The target is a Cas2-like domain from a PaaX-like transcriptional repressor of Candidatus Nomurabacteria.

Target sequence: MIISFDIPEKDRHIRHWLRNQIKIFGYKMLQQSLWIGPGPLPPSFLKRLEDLNIGKNVKTFKITKVNN

The site lies mostly on strands, combining the stretch from Lys59 to Val66 with Ile2, Leu30, Gln31 and Leu34.

The binder is a nanobody with this starting sequence: QVQLVESGGGLVQAGGSLRLSCTASGYTFNIMGTAWYRQAPGKERELVAAILGSGGTNYADSVKGRFTISRDNTKNTVSLQMDSLKPEDTAVYYCNALLVNYAEMTVYMFWGQGTQVTVSS

Predicted complex (target, then binder):
Amino acid sequence: MIISFDIPEKDRHIRHWLRNQIKIFGYKMLQQSLWIGPGPLPPSFLKRLEDLNIGKNVKTFKITKVNN
Amino acid sequence: QVQLVESGGGLVQAGGSLRLSCTASGYTFNIMGTAWYRQAPGKERELVAAILGSGGTNYADSVKGRFTISRDNTKNTVSLQMDSLKPEDTAVYYCNALLVNYAEMTVYMFWGQGTQVTVSS
């Protein structure tokens, strides 16, 4: 799964927390705001994103491996 | 249909340099990012360097200061300049492209065939 996020600088503590959490889930950084890892994310984590009012700032994409 | 072709691998003495190139063809989606991975015998494939569509870059700690990733958008080519090579850099290097379809919220992952890099002591 790919996780992309765009969290404002005023919420940099939430952004640091988010990065630490997805590291725990086994995600690796492609770039500061773009991470790749195993899915799916735990439902409790997704609920926490909504509780922190950053759900709209986080996008997730499923990965389809294509061999051409 | 998208294909990725790597070139530039080979045998080099420790302390030497190589430049890898990856050329994409047949793409139809927005590029989210392009990366180089490597895999040594008996080890898991690991990220070496990435460059995103925005131009942001990231490097594995083991290669920082020695490797440089760059992109030529007009030729759809991503290059990895590898300097100060060490025997532990010996691996098959793979080009990887992530193409995004926002309507599907799906990333399509493409791999090249790999190019062997061997660094002798």

Its CDR3 runs along target Lys62 to Val66, making backbone hydrogen bonds, while CDR2 meets target Leu30 and Gln31. Numbering is sequential along each chain. All structures and outcomes here are predictions, which real binding may not follow. Each variant mutates the baseline, the best nanobody so far, and is compared with it.

## Tyrosine at 98

What does L98Y do in CDR3? The variant ranks worse. Binder Leu98 only grazes target Ile2 and Leu30, yet with tyrosine the complex cannot be modelled reliably. The ring may be too bulky here.

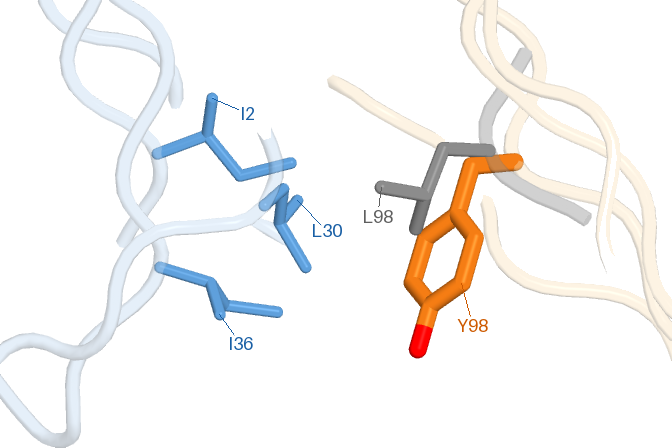
L98Y near target Ile2, Leu30 and Ile36, with the old side chain gray, the new one orange and target residues blue. Each close-up shows one of several predicted models, with close polar atoms joined by dashes; some don't hold up in repeat predictions, and the text doesn't count them.

## Positions 98 and 108

How does L98F fare alongside Y108L? Computed binding goes down, and no clear arrangement emerges. Position 98 again gains a ring, while binder Tyr108 loses the one lying against target Thr64 and Val66. Either change could be responsible.

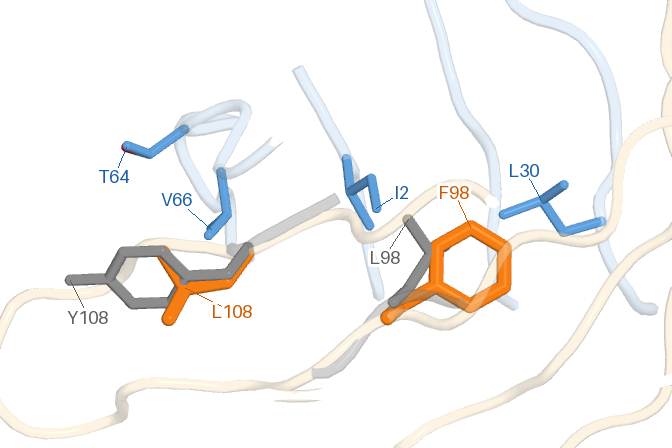
L98F and Y108L with target Ile2, Leu30, Thr64 and Val66.

## Proline at 105

Can CDR3 take M105P? It ranks worse, with its placement uncertain. Binder Met105 rests on target Phe61 and pairs its backbone with target Lys62. Proline lacks an amide hydrogen and restricts the backbone, which may disrupt that pairing.

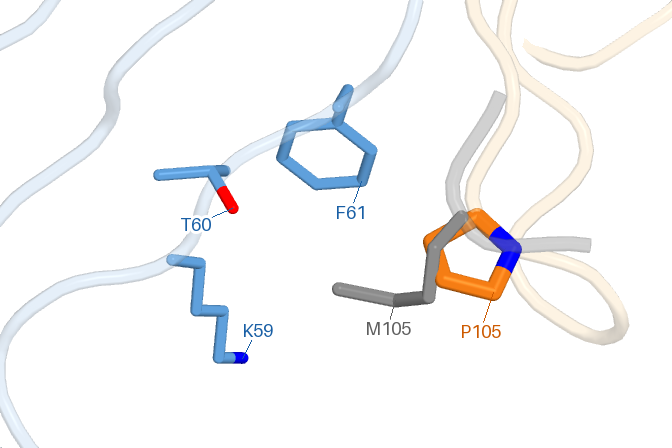
M105P beside target Lys59, Thr60 and Phe61.

## Positions 105 and 110

What about M105I with F110L? This pair ranks worse and has no dependable binding geometry. It puts a stiffer, branched side chain by target Phe61 and removes the binder's ring from target Val66. The two effects cannot be separated.

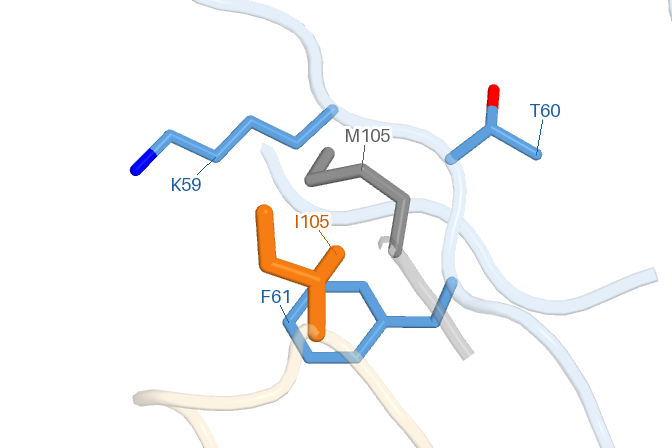
M105I beside target Lys59, Thr60 and Phe61.

## Lysine at 109

Does M109K suit CDR3? Computed binding falls, leaving the nanobody's position unresolved. Binder Met109 lies against target Ile63 and Lys65. A positive charge probably sits poorly between a hydrophobic side chain and another lysine.

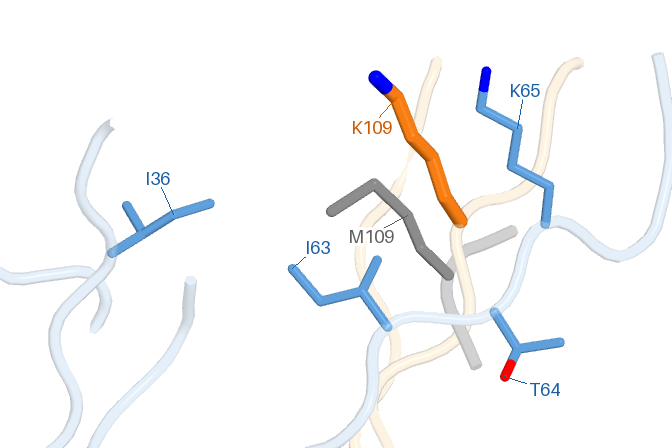
M109K among target Ile36, Ile63, Thr64 and Lys65.

## Alanine at 108

What follows from Y108A? The ranking is about level, so the baseline stays. Alanine only brushes target Thr64 and Val66, and binder Met109 loses its hydrogen bond to Val66. However, binder Thr106 gains contact with target Thr64, and Met109 with target Ile36. The ring seems dispensable.

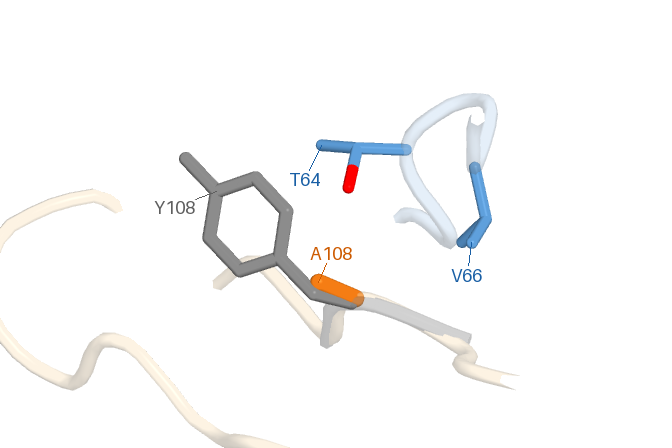
Y108A beside target Thr64 and Val66.

## Positions 108 and 110

How do Y108Q and F110L do together? Computed binding hardly moves, and neither is kept. Both side chains largely withdraw from target Val66, and binder Met109 loses its backbone bonds. The contacts gained with Y108A reappear, perhaps compensating.

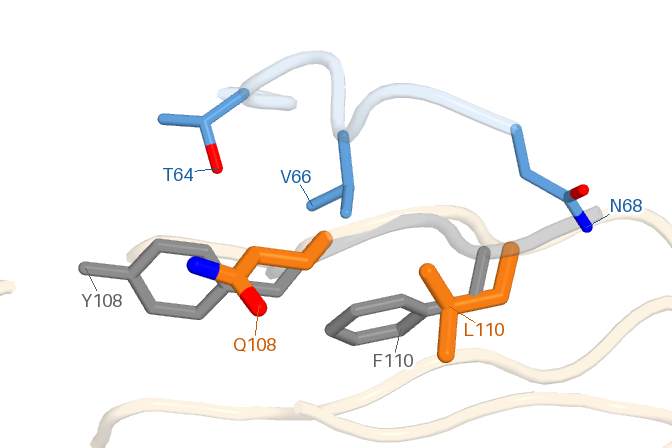
Y108Q and F110L near target Thr64, Val66 and Asn68.

## Serine at 110

Is F110S tolerated? The variant ranks worse, without a trustworthy model of the complex. Since leucine passes here alongside Y108Q, covering target Val66 may take some hydrophobic bulk, though not necessarily a ring.

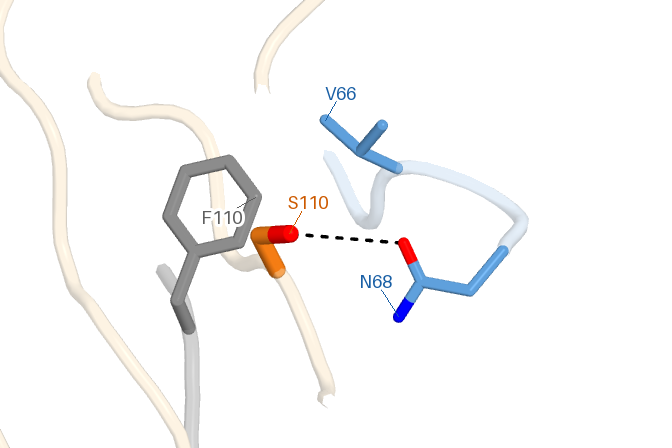
F110S near target Val66 and Asn68.

## Positions 100 and 102

What happens with V100A and Y102V in CDR3? Computed binding drops, and the docking becomes uncertain. Both original side chains press on target Phe61, so shrinking them together plausibly leaves its ring poorly covered.

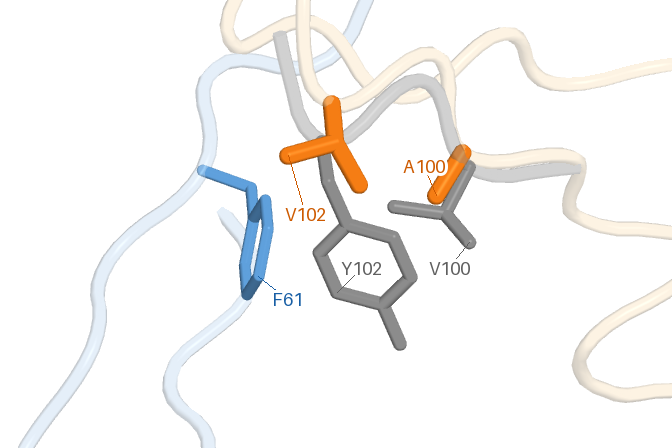
V100A and Y102V by target Phe61, with the variant laid onto the earlier design's pose.

## Asparagine at 102 and 110

Where does Y102N with F110N land? It ranks worse, and no arrangement is convincing. Small polar amides replace the rings against target Phe61 and Val66, probably a poor match for those nonpolar surfaces.

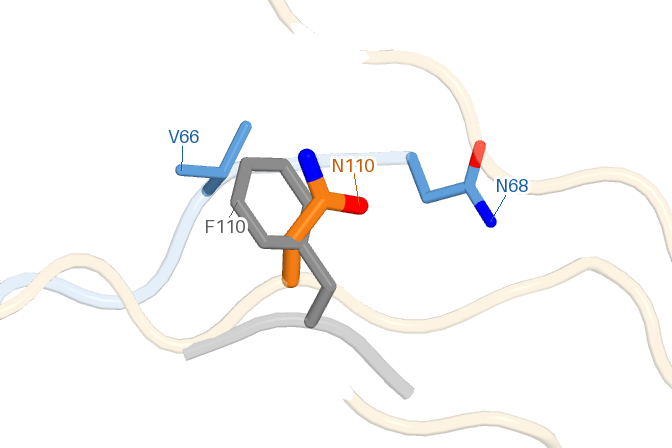
F110N near target Val66 and Asn68.

## Isoleucine at 102

What does Y102I do alone? Computed binding goes down, again without a settled placement. Isoleucine is hydrophobic, so that property appears insufficient: target Phe61 may need the reach and flat face of tyrosine.

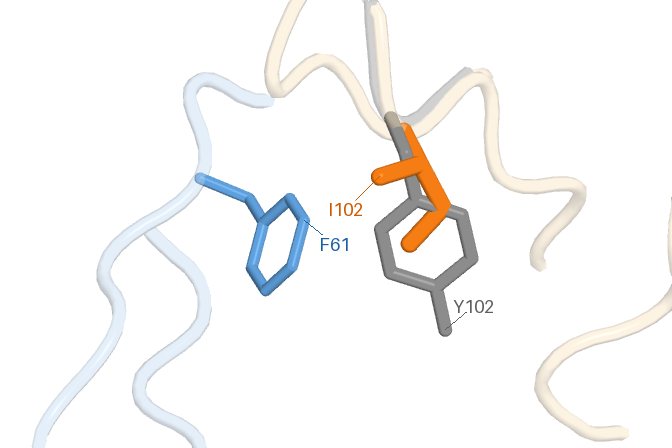
Y102I beside target Phe61.

## Positions 105 and 106

How does M105P behave when joined by T106I? The pair ranks worse, and the complex is poorly defined. Binder Thr106 normally touches target Lys62, but proline alone gives a similar outcome, so little can be learned about isoleucine.

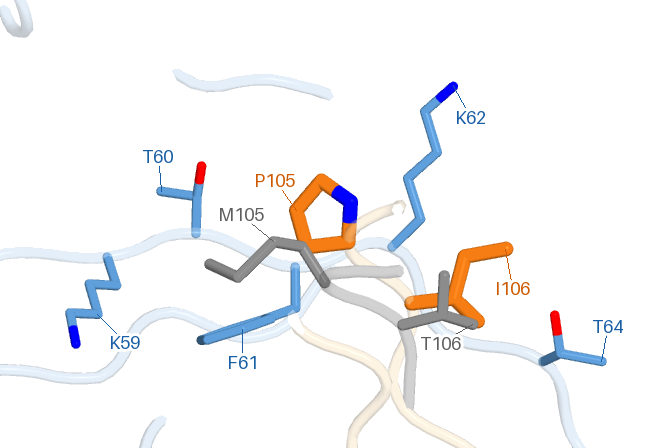
M105P and T106I along target Lys59 to Lys62 and Thr64.

## Glutamate at 109

Does M109E fit? Computed binding declines, with no reliable docking. Glutamate could in principle pair with target Lys65, but both charges now fare poorly here, suggesting that nonpolar contact with target Ile63 matters more.

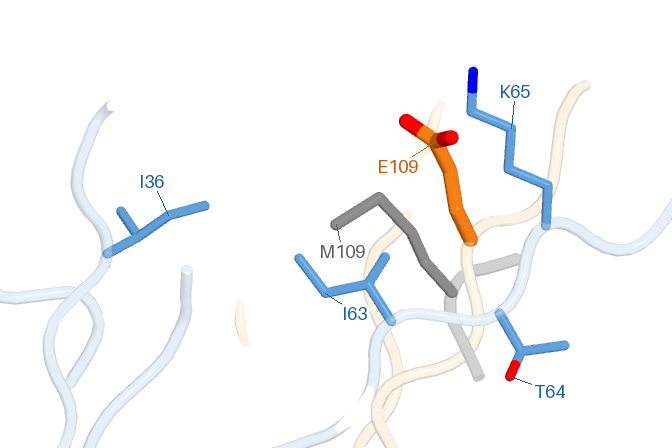
M109E among target Ile36, Ile63, Thr64 and Lys65.

## Phenylalanine at 56

What does G56F change in CDR2? The ranking is essentially unchanged, and the baseline stands. The ring settles on target Gln31, which also gains a hydrogen bond from binder Ser54. Meanwhile binder Leu52 trades target Leu34 for Leu30, which binder Asn58 releases. Gains and losses appear to cancel.

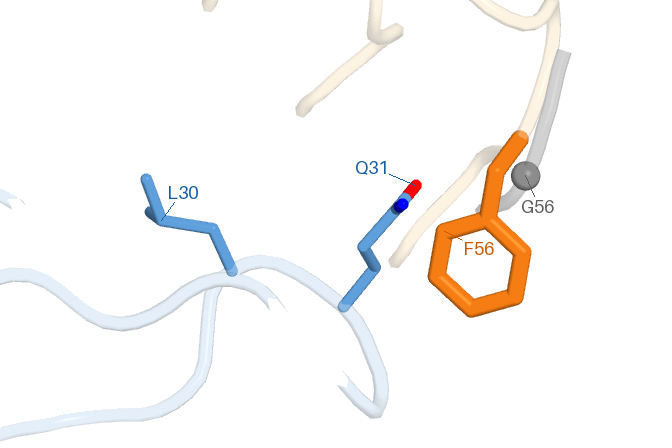
G56F near target Leu30 and Gln31.

## Positions 29 and 33

How do F29Y and G33L fare in CDR1? The variant ranks far better and becomes the baseline. Binder Leu33 reaches target Leu30 and Leu34, where glycine made no lasting contact, and binder Asn58 now meets target Gln31. Binder residue 29 has no persistent contact in either form. Added hydrophobic packing is a likely explanation, though neither mutation is tested alone.

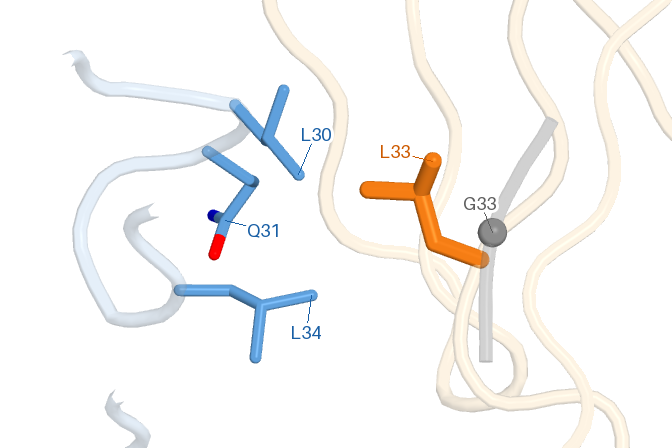
G33L with target Leu30, Gln31 and Leu34.

## Positions 57 and 109

What comes of T57A in CDR2 with M109V? Computed binding goes down. Binder residue 57 skims target Gln31 either way. Binder Val109 keeps the backbone bonds to target Thr64 and Val66 but loses the packing against Ile63 and Lys65. It may be too short, although T57A could contribute.

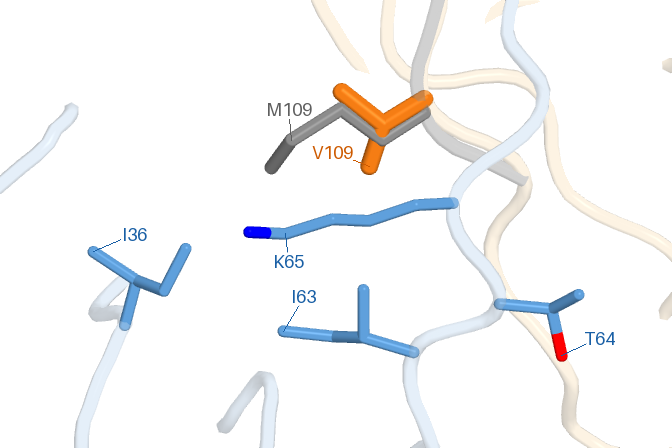
M109V among target Ile36, Ile63, Thr64 and Lys65.

## Positions 52 and 110

What is the effect of L52G with F110Y? Computed binding goes up, and both are carried forward. Binder Gly52 gives up leucine's packing on target Gln31 and Leu34, while binder Leu33 gains Gln31. Binder Tyr110 covers target Val66 as phenylalanine did. Glycine may make room for Leu33, but credit cannot be assigned.

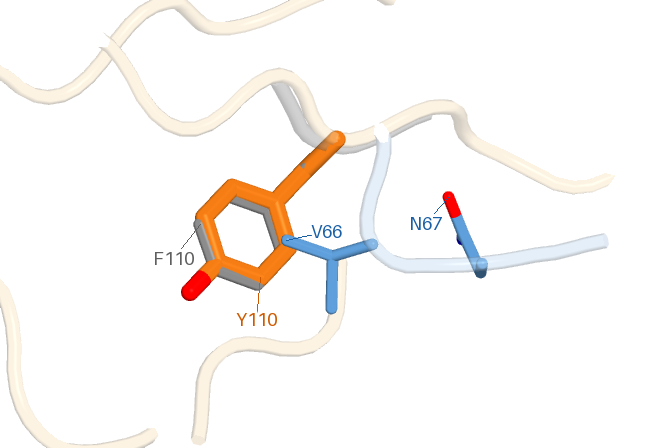
F110Y near target Val66 and Asn67.

## Tyrosine at 52

How does G52Y compare? It ranks far worse. Tyrosine contacts target Leu30 and Gln31 and hydrogen-bonds to the Leu30 backbone. However, binder Asn58 loses its own bond to that backbone, and binder Leu33 loses target Gln31 and Leu34. The ring seems to displace more useful contacts than it supplies.

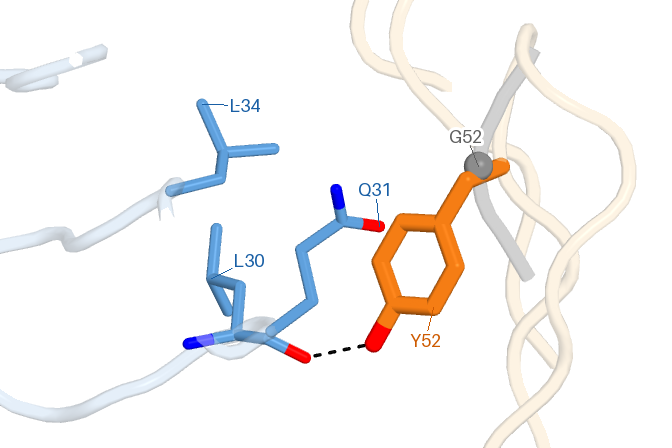
G52Y with target Leu30, Gln31 and Leu34.

## Threonine at 50

What does A50T do in CDR2? The variant ranks better and is kept. Alanine hardly reaches target Leu30, whereas threonine packs against it and hydrogen-bonds to both its backbone and target Gln31. The backbone of binder Gly56 also bonds to Gln31. These gains apparently outweigh binder Asn58's lost packing and a lost hydrogen bond between binder Trp111 and target Asn67.

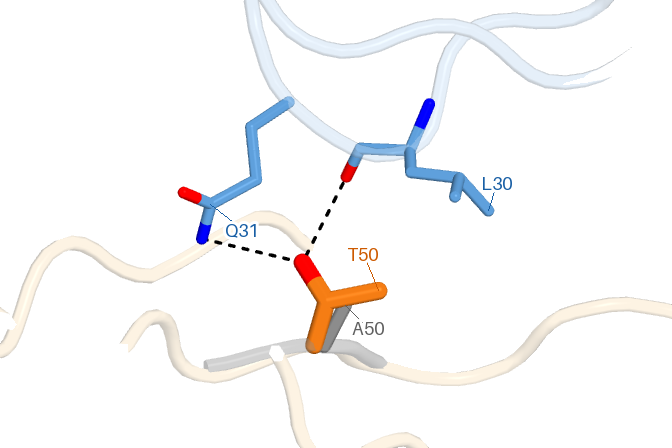
A50T beside target Leu30 and Gln31.

## What this target wants

The best design carries F29Y, G33L, A50T, L52G and F110Y. It ranks far better than the start, with a moderately confident predicted interface.

Its sequence is: QVQLVESGGGLVQAGGSLRLSCTASGYTYNIMLTAWYRQAPGKERELVATIGGSGGTNYADSVKGRFTISRDNTKNTVSLQMDSLKPEDTAVYYCNALLVNYAEMTVYMYWGQGTQVTVSS

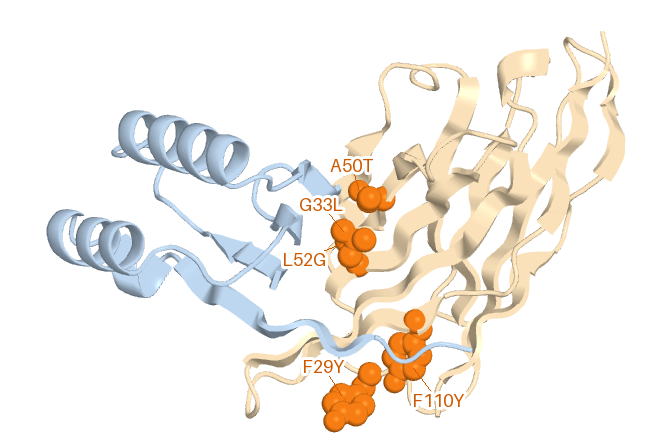
The final complex, with the target pale blue, the binder pale orange and side chains that differ from the start as orange spheres.

The predictions favor a CDR3 whose residues 105, 107 and 109 pair through their backbones with target Lys62, Thr64 and Val66. Target Phe61 is best surrounded by hydrophobic side chains, including binder Met32, Val100, Met105, Val107 and the ring of Tyr102. Target Ile63 appears to want a long, uncharged partner such as Met109, and target Val66 a bulky one at binder position 110. Position 108 is more forgiving.

Around target Leu30, Gln31 and Leu34, the favored combination is leucine at binder position 33, a small hydrogen-bonding threonine at 50 and glycine at 52. The predictions argue against tyrosine at 52 or 98, isoleucine at 102, proline at 105, either charge at 109 and serine at 110.